A nanobody against a DUF1569 domain

The binder covers a patch of helices and neighbouring loops, where charged and hydrophobic side chains lie together, on a DUF1569 domain-containing protein from Bacteroidota. All structures and binding effects here are predictions and may be mistaken.

Target: MPTIFDKKVKEAIIARIRSLNPNSQPLWGKMTVAQMARHCALCEAYYQGKFDLKRSILGRVIGKLALKGLLKDEQPGLRKNSPTPAAFLVDGNVGSLEEEKEKWIALIMQYDNLPVDHFVHWFFGKMTREEIGQFVYRHTDHHLRQFSA

Starting nanobody: QVQLQESGGGLEQAGDSLRLSCAASGLTSSIYLDGWFRQAPGKEREFVAYISSSGSYTYYTNSVKGRFTISRDNAKNTVYLQMNSLKPEDTAVYYCARGDYFSIFGRPSSYDYWGQGTQVTVSS

Co-folded model of the target and the binder:
Amino acid sequence: MPTIFDKKVKEAIIARIRSLNPNSQPLWGKMTVAQMARHCALCEAYYQGKFDLKRSILGRVIGKLALKGLLKDEQPGLRKNSPTPAAFLVDGNVGSLEEEKEKWIALIMQYDNLPVDHFVHWFFGKMTREEIGQFVYRHTDHHLRQFSA
Amino acid sequence: QVQLQESGGGLEQAGDSLRLSCAASGLTSSIYLDGWFRQAPGKEREFVAYISSSGSYTYYTNSVKGRFTISRDNAKNTVYLQMNSLKPEDTAVYYCARGDYFSIFGRPSSYDYWGQGTQVTVSS
Repeated sequence: MPTIFDKKVKEAIIARIRSLNPNSQPLWGKMTVAQMARHCALCEAYYQGKFDLKRSILGRVIGKLALKGLLKDEQPGLRKNSPTPAAFLVDGNVGSLEEEKEKWIALIMQYDNLPVDHFVHWFFGKMTREEIGQFVYRHTDHHLRQFSA
Repeated sequence: QVQLQESGGGLEQAGDSLRLSCAASGLTSSIYLDGWFRQAPGKEREFVAYISSSGSYTYYTNSVKGRFTISRDNAKNTVYLQMNSLKPEDTAVYYCARGDYFSIFGRPSSYDYWGQGTQVTVSS
């Protein structure tokens, strides 16, 4: 499983982000490309400890098993149109695509110096650094593929 | 609209302690970063520490880790920097800053609001 902490993986992700243009259309879901970039930037901020969320009751019961299954090569990847917590929903106006890409890329670059030494995900519970890196890659890759990038 | 005011700077001896305060006024979003930066004469402003709005997450630059502690009292809308084991190289003007969660820890230009600064001088 690729990880966002790998320099080549991160550079490839950044190149894919830069390839997005205002005409990029989603293969699924209803987000515009600029809304997707804002959504992903919010998720990066979350994984970097900028804010925390209340734990899911279901996540307390099955979160660690769900994470382990999601990160295995034999398990299904992220589902298209998966439910998103309200804190990550992007509706209404966002900045220009270039502004949103710039914010997102800056946060991707910040993974070189991840500021937190621990992280408790609202659903998965406590995540190791390796689990964070793999999930961030998986989530980012999912949304880039959503927009043929 | 948001105003930040630092206090608590002064002249100290190496090995002493000092506590800085940053009082915030005005309305912001409920989710923000607060940080401390410092600027020595002839140098660029550098990151010192940050704290999330809930206080759950903190981060420190390597040169202060273990000596400085950032904290907050949300009832007073105040952020603190406890500076222990002071060294002459800690001599600088200290600034508090506030930004949203898109702010980049080590990038001053990503923060929206700044205090005027408070001088800390550490003699050997």

Numbering runs sequentially along each chain, without an antibody scheme. At the start, the binder's CDR1 and CDR2 meet the target loop from G49 to D52. CDR2 also reaches the target loop around P115, while CDR3 spans both loops and the helices bearing R38 and L107. Every replacement is made in the binder and compared with the working design, the best so far.

Would you expect I104Q in CDR3 to loosen the binder's hold? No, the predicted hold is about the same. The isoleucine rests against target A106, L107 and Q110, whereas glutamine keeps only Q110. That hydrophobic contact seems dispensable, and the starting sequence remains the working design.

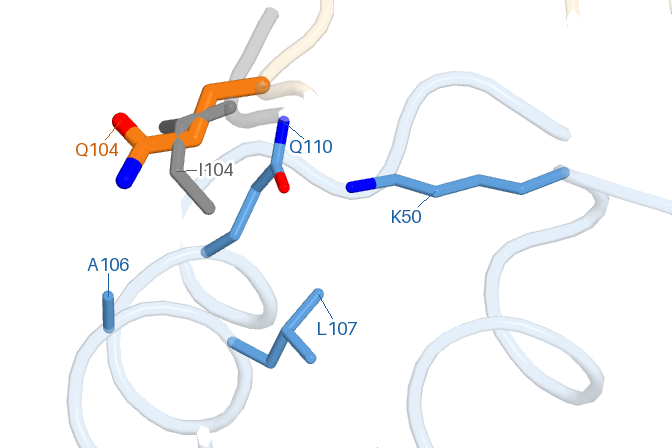
I104Q near target K50, A106, L107 and Q110, with the old side chain gray, the new one orange and target residues blue. Dashes in these pictures mark polar contacts in a single prediction; a bond that most other predictions lack is treated as absent in the text.

Would I31V in CDR1, together with S52T in CDR2, make binding worse or better? Far worse, by prediction. Binder I31 lies against target F51, and S52 grazes G49 and K50. The variant cannot be placed reliably on the target, so its contacts offer no explanation and neither replacement can be singled out. Both are dropped.

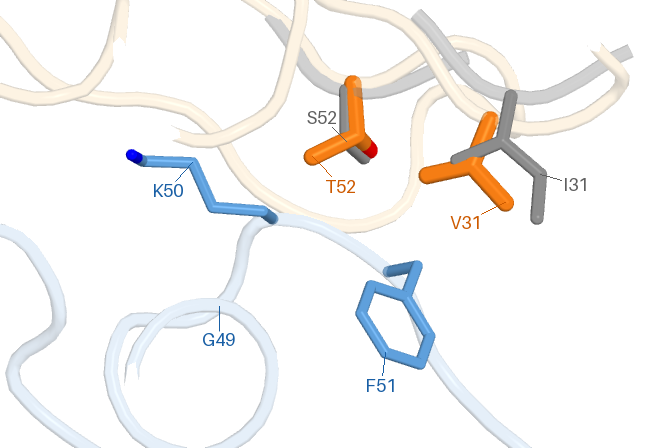
I31V and S52T laid onto the earlier pose, near target G49, K50 and F51.

Is F105V in CDR3 a gain, a loss or neutral for binding? A predicted gain. Phenylalanine touches target K50, Q110 and P115. Valine keeps P115 and makes a backbone hydrogen bond with Q110, although a few contacts elsewhere disappear. The smaller side chain may let the backbone settle closer. F105V enters the working design.

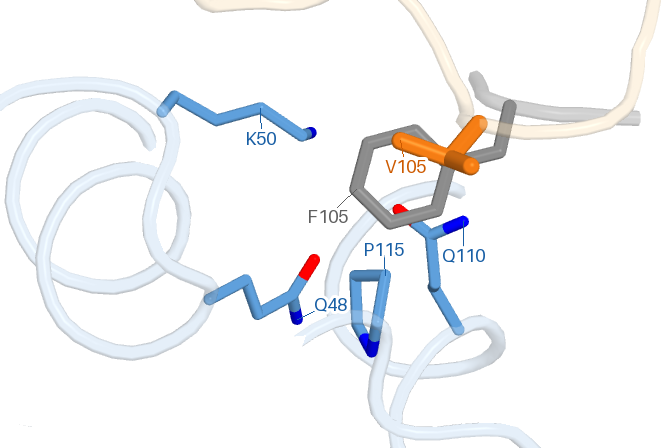
F105V with target Q48, K50, Q110 and P115.

Should V105L weaken the hold? Yes, the modelled hold is much weaker. Leucine lies against target K50 but gives up both P115 and the bond to Q110. Since valine also outperforms phenylalanine, this spot seems to suit a compact side chain. V105 stays.

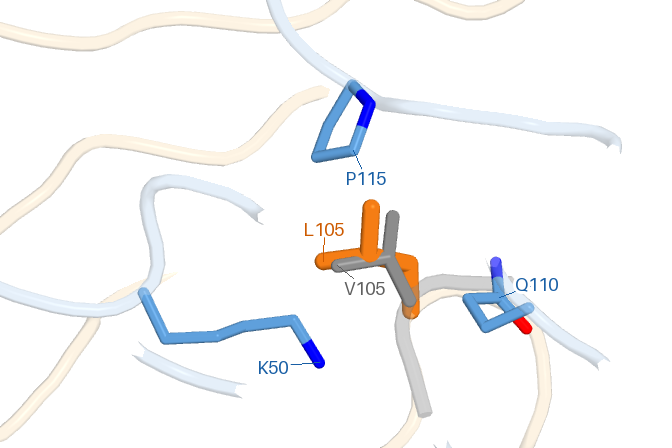
V105L with target K50, Q110 and P115.

Does L33M in CDR1 help or hurt binding? It is predicted to hurt greatly. Both side chains touch target K50, but contacts change in CDR3: binder Y101 leaves F51 for R38 and A41, and F102 loses those two. Flexible methionine may support the loops differently, though the contacts do not explain so large a loss. L33 is kept.

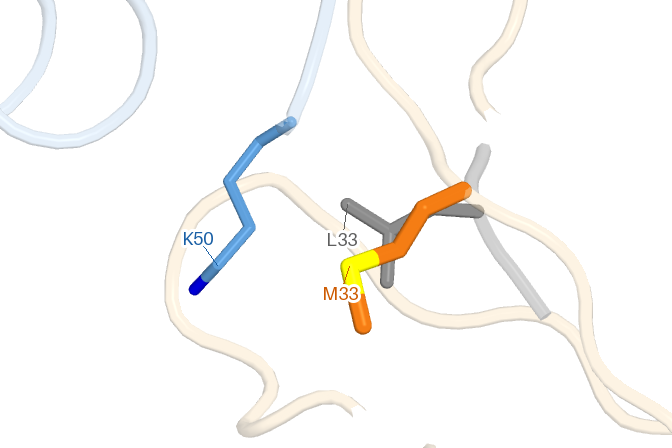
L33M beside target K50.

Where does S54R in CDR2 fall: gain, loss or neutral? It is a computed gain. Serine hydrogen-bonds to target D52. Arginine bonds to it through the backbone and lies along D52, L53 and K54, while binder I31 and S52 pick up F51. Its reach and its positive charge near the aspartate may outweigh the helix contacts that binder F102 loses. S54R is carried forward.

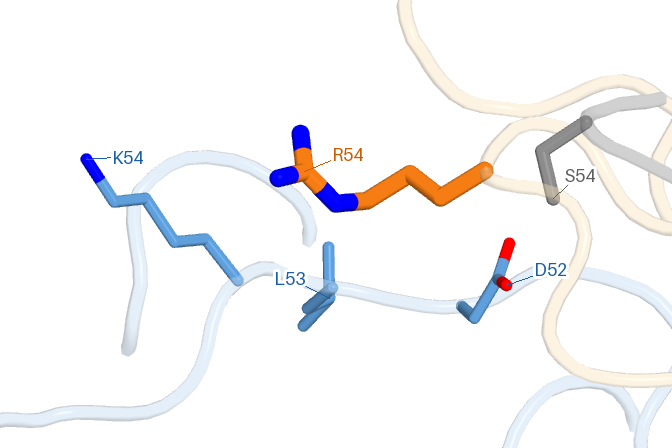
S54R with target D52, L53 and K54.

Would Y32E in CDR1 loosen the hold? Yes, it loosens in the model. Tyrosine only brushes target K50 and F51, and glutamate only K50, while binder S52 loses F51. The ring may help shape the binder's loops, since its direct contact is so slight. Y32 remains.

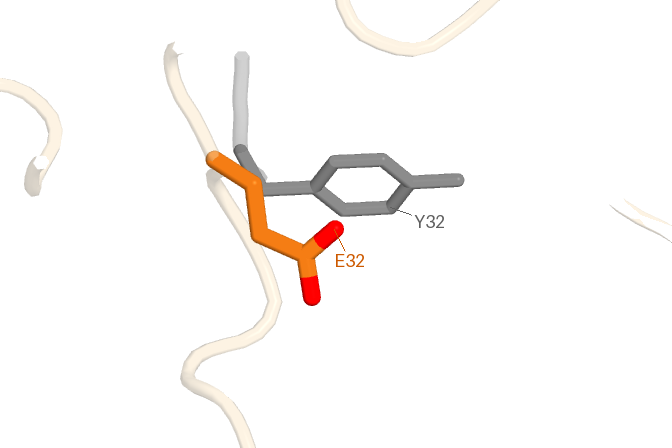
Y32E, with no target residue close enough to be drawn.

Would binding be worse or better with S53V in CDR2? Neither, by prediction. Valine loses serine's side-chain hydrogen bond to target D52 but preserves the backbone one, suggesting that the hydroxyl adds little. The working design keeps S53.

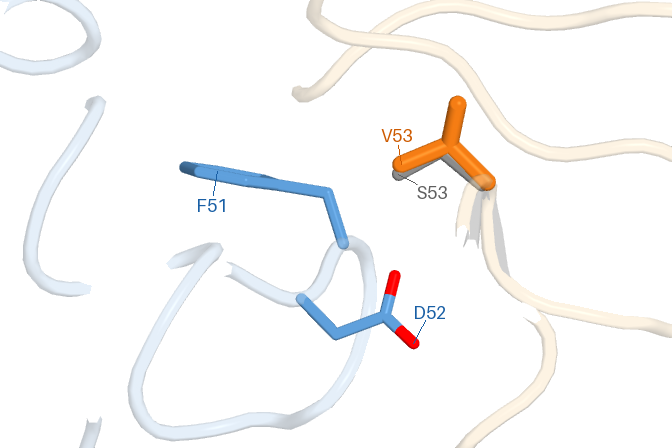
S53V with target F51 and D52.

Does G55P in CDR2 count as a gain, a loss or neutral? A large predicted loss. Glycine's backbone hydrogen-bonds to target D52. Proline, which has no amide hydrogen and restricts the backbone, loses that bond, and binder S53 loses its bonds to D52 too. The turn around the aspartate is probably distorted, and G55 is retained.

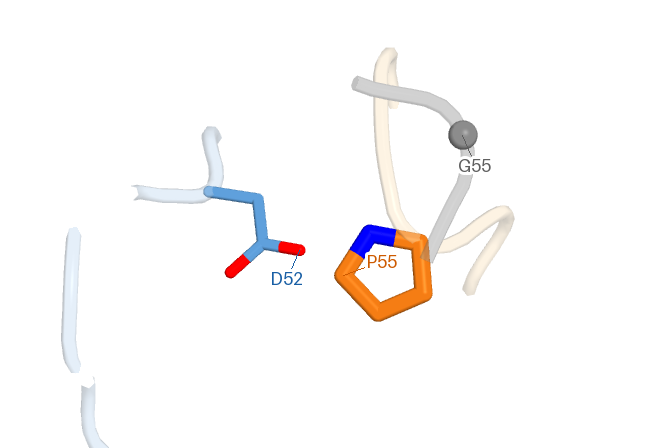
G55P beside target D52.

Would you expect R54E to weaken the hold? Yes, the computed hold weakens. Glutamate retains the backbone bond and contact with target D52 but misses L53 and K54, and binder Y101 loses R38. A shorter side chain that puts negative charge beside an aspartate seems a poorer match. R54 stays.

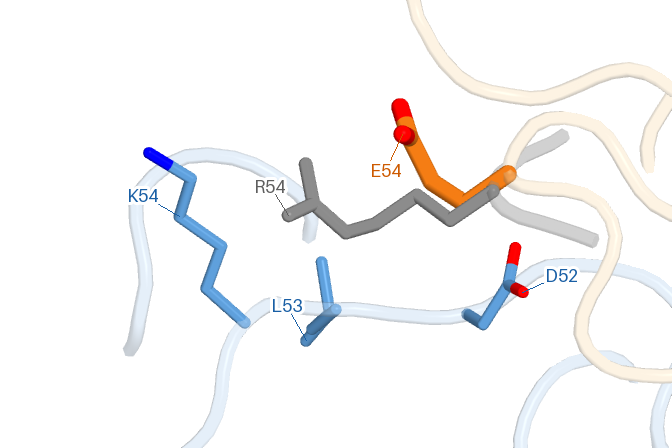
R54E with target D52, L53 and K54.

Would Y59K in CDR2 make binding worse or better? Better, in the prediction. Tyrosine and lysine both rest on target P115, lysine presumably through the hydrocarbon part of its side chain. The contacts do not account for the improvement. Y59K joins the working design.

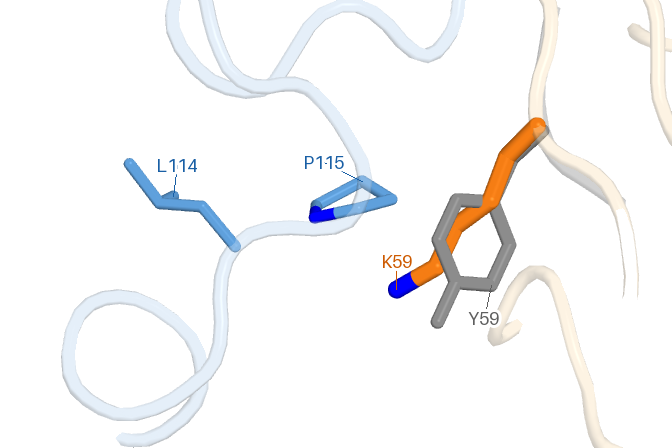
Y59K with target L114 and P115.

Is Y50F in CDR2 a gain, a loss or neutral? Roughly neutral, as modelled. Tyrosine hydrogen-bonds to the backbone of target G49 and touches V116. Phenylalanine, lacking the hydroxyl, trades these for contact with K50. The bond appears replaceable, but Y50 is left in place.

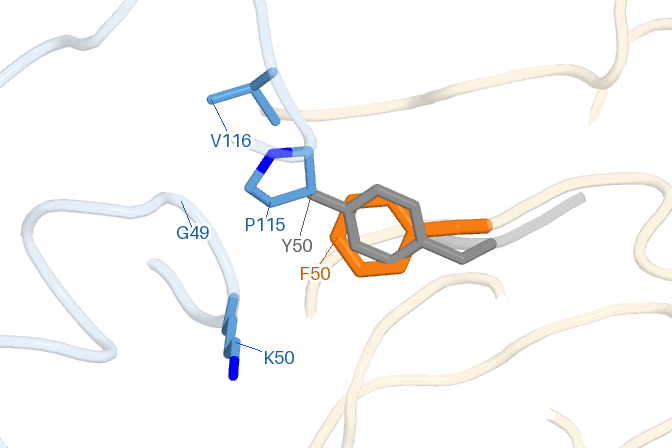
Y50F with target G49, K50, P115 and V116.

Should L33D in CDR1, paired with Y57R in CDR2, loosen the hold? Yes, the predicted hold is far looser. Binder L33 touches target K50, while Y57 sits among G49, D52, V116, H118 and F119 and bonds to the V120 backbone. In the variant the binder shifts: D33 forms a salt bridge with target K103, and R57 forms one with D91 but comes near the like-charged R38. Binder S53 also loses D52. The new charge pairs apparently cannot replace the original fit, and neither replacement is kept.

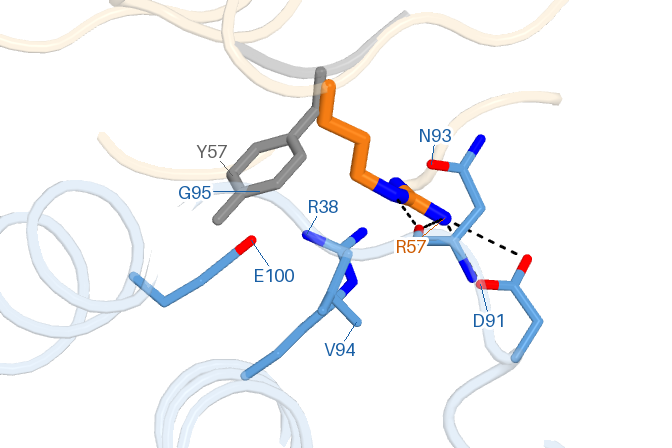
Y57R, with the old binder laid onto the new pose, near target R38, D91, N93, V94 and E100.

Do Y50H and Y57L together help or hurt binding? They are predicted to hurt greatly. Histidine keeps the bond to target G49 but exchanges V116 for K50. Leucine retains only G49 and H118, losing the rest of tyrosine's contacts and its bond to V120. That loss is a plausible cause, though the histidine could contribute. Both tyrosines stay.

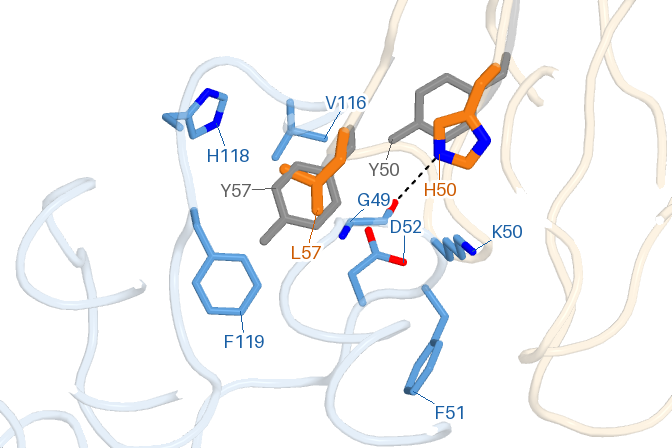
Y50H and Y57L with target G49, K50, D52, V116, H118 and F119.

Where does I31L fall: gain, loss or neutral? It is a computed loss. Both isomers touch target L42, F51 and A87, so the contacts leave the result unexplained. Isoleucine's branching may simply fit this hydrophobic patch more closely. I31 is kept.

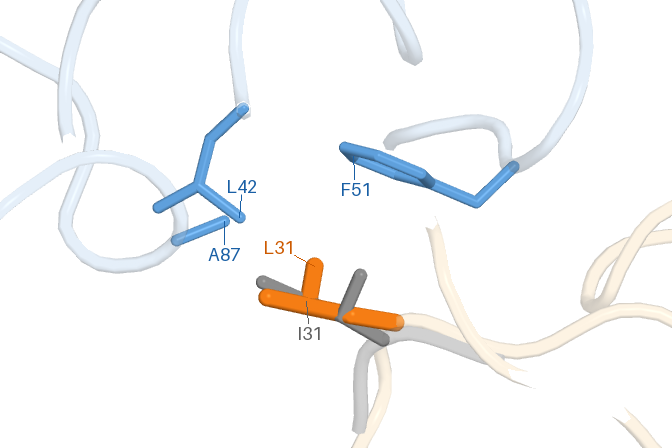
I31L with target L42, F51 and A87.

Would R54Y loosen the hold? Yes, it loosens in the model. Tyrosine matches arginine's backbone bond and its contacts with target D52, L53 and K54, though binder S52 moves from F51 to D52. With serine, glutamate and tyrosine all behind arginine, positive charge probably matters as well as reach. R54 remains.

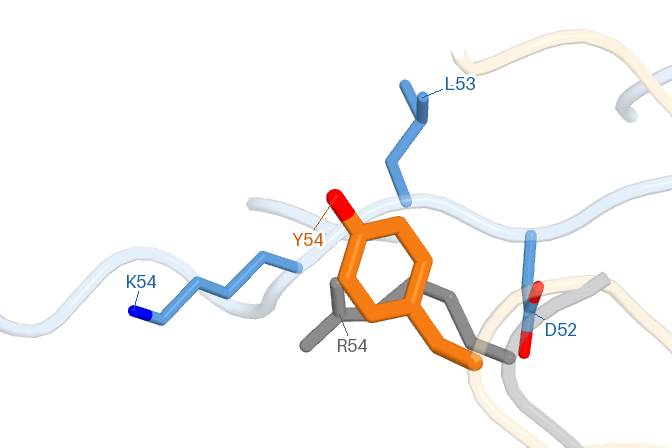
R54Y with target D52, L53 and K54.

Would S56R in CDR2, combined with F102L in CDR3, make binding worse or better? Better, by prediction. Arginine gives up serine's side-chain bond to target D52, keeps the backbone bond and reaches V120. Leucine retains K103 but loses phenylalanine's contacts with A106 and L107. Another positive charge near D52 may help, but the credit cannot be divided. Both replacements are carried forward.

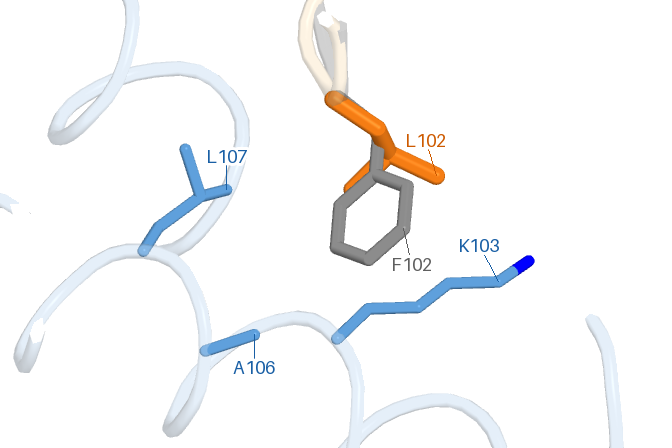
F102L with target K103, A106 and L107.

Is R56F a gain, a loss or neutral? A predicted loss. Phenylalanine keeps the backbone bond and touches target D52 and V120 as arginine does, but binder S53 loses a bond to the D52 backbone, and Y50 and S52 each lose a contact. As at binder position 54, positive charge seems to suit this area better than a ring. R56 stays.

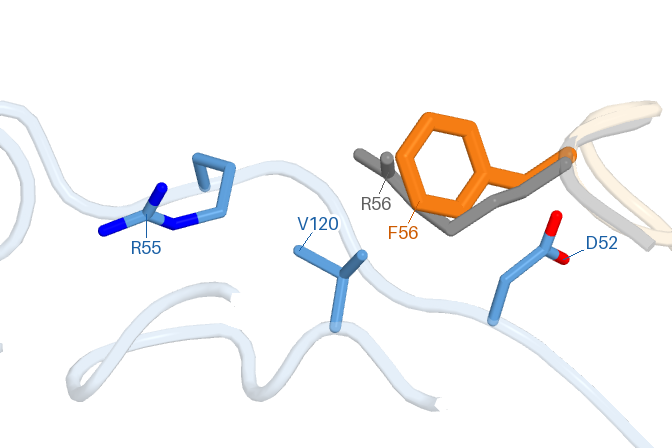
R56F with target D52, R55 and V120.

The best design overall carries S54R, S56R, Y59K, F102L and F105V. It is predicted to bind far better than the start, and its interface is modelled with confidence.

Final nanobody: QVQLQESGGGLEQAGDSLRLSCAASGLTSSIYLDGWFRQAPGKEREFVAYISSRGRYTKYTNSVKGRFTISRDNAKNTVYLQMNSLKPEDTAVYYCARGDYLSIVGRPSSYDYWGQGTQVTVSS

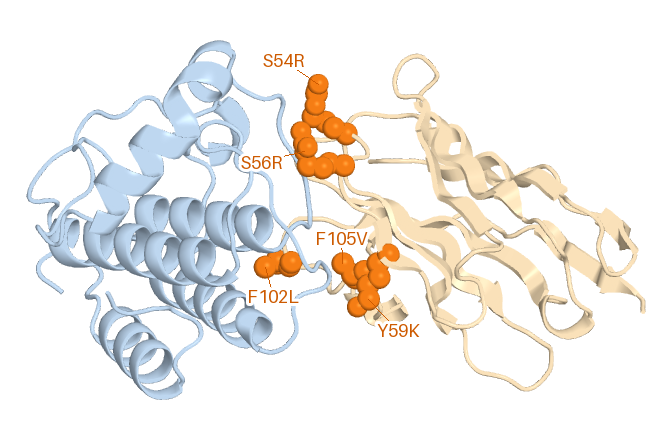
The final complex, with the target pale blue, the binder pale orange and side chains that differ from the start as orange spheres.

The predictions favor a CDR2 turn, binder residues 52 to 56, that surrounds target D52 with hydrogen bonds, with glycine at 55 and arginine at 54 and 56. Beside it they favor Y57 spread between the two target loops, although that position was only changed in pairs. Binder I31 suits the hydrophobic patch at target F51, and K59 and compact V105 suit P115. Binder Y101, never varied, covers the helix at R38, and S103 bonds through its backbone to target K50. Binder positions 50, 53 and 104 each tolerate some change.

The predictions disfavor proline at binder position 55, an acid at 54, a ring in place of either arginine, larger hydrophobic side chains at 105 and glutamate at 32. They also call for caution with conservative swaps such as I31L and L33M, which keep their own contacts yet weaken modelled binding.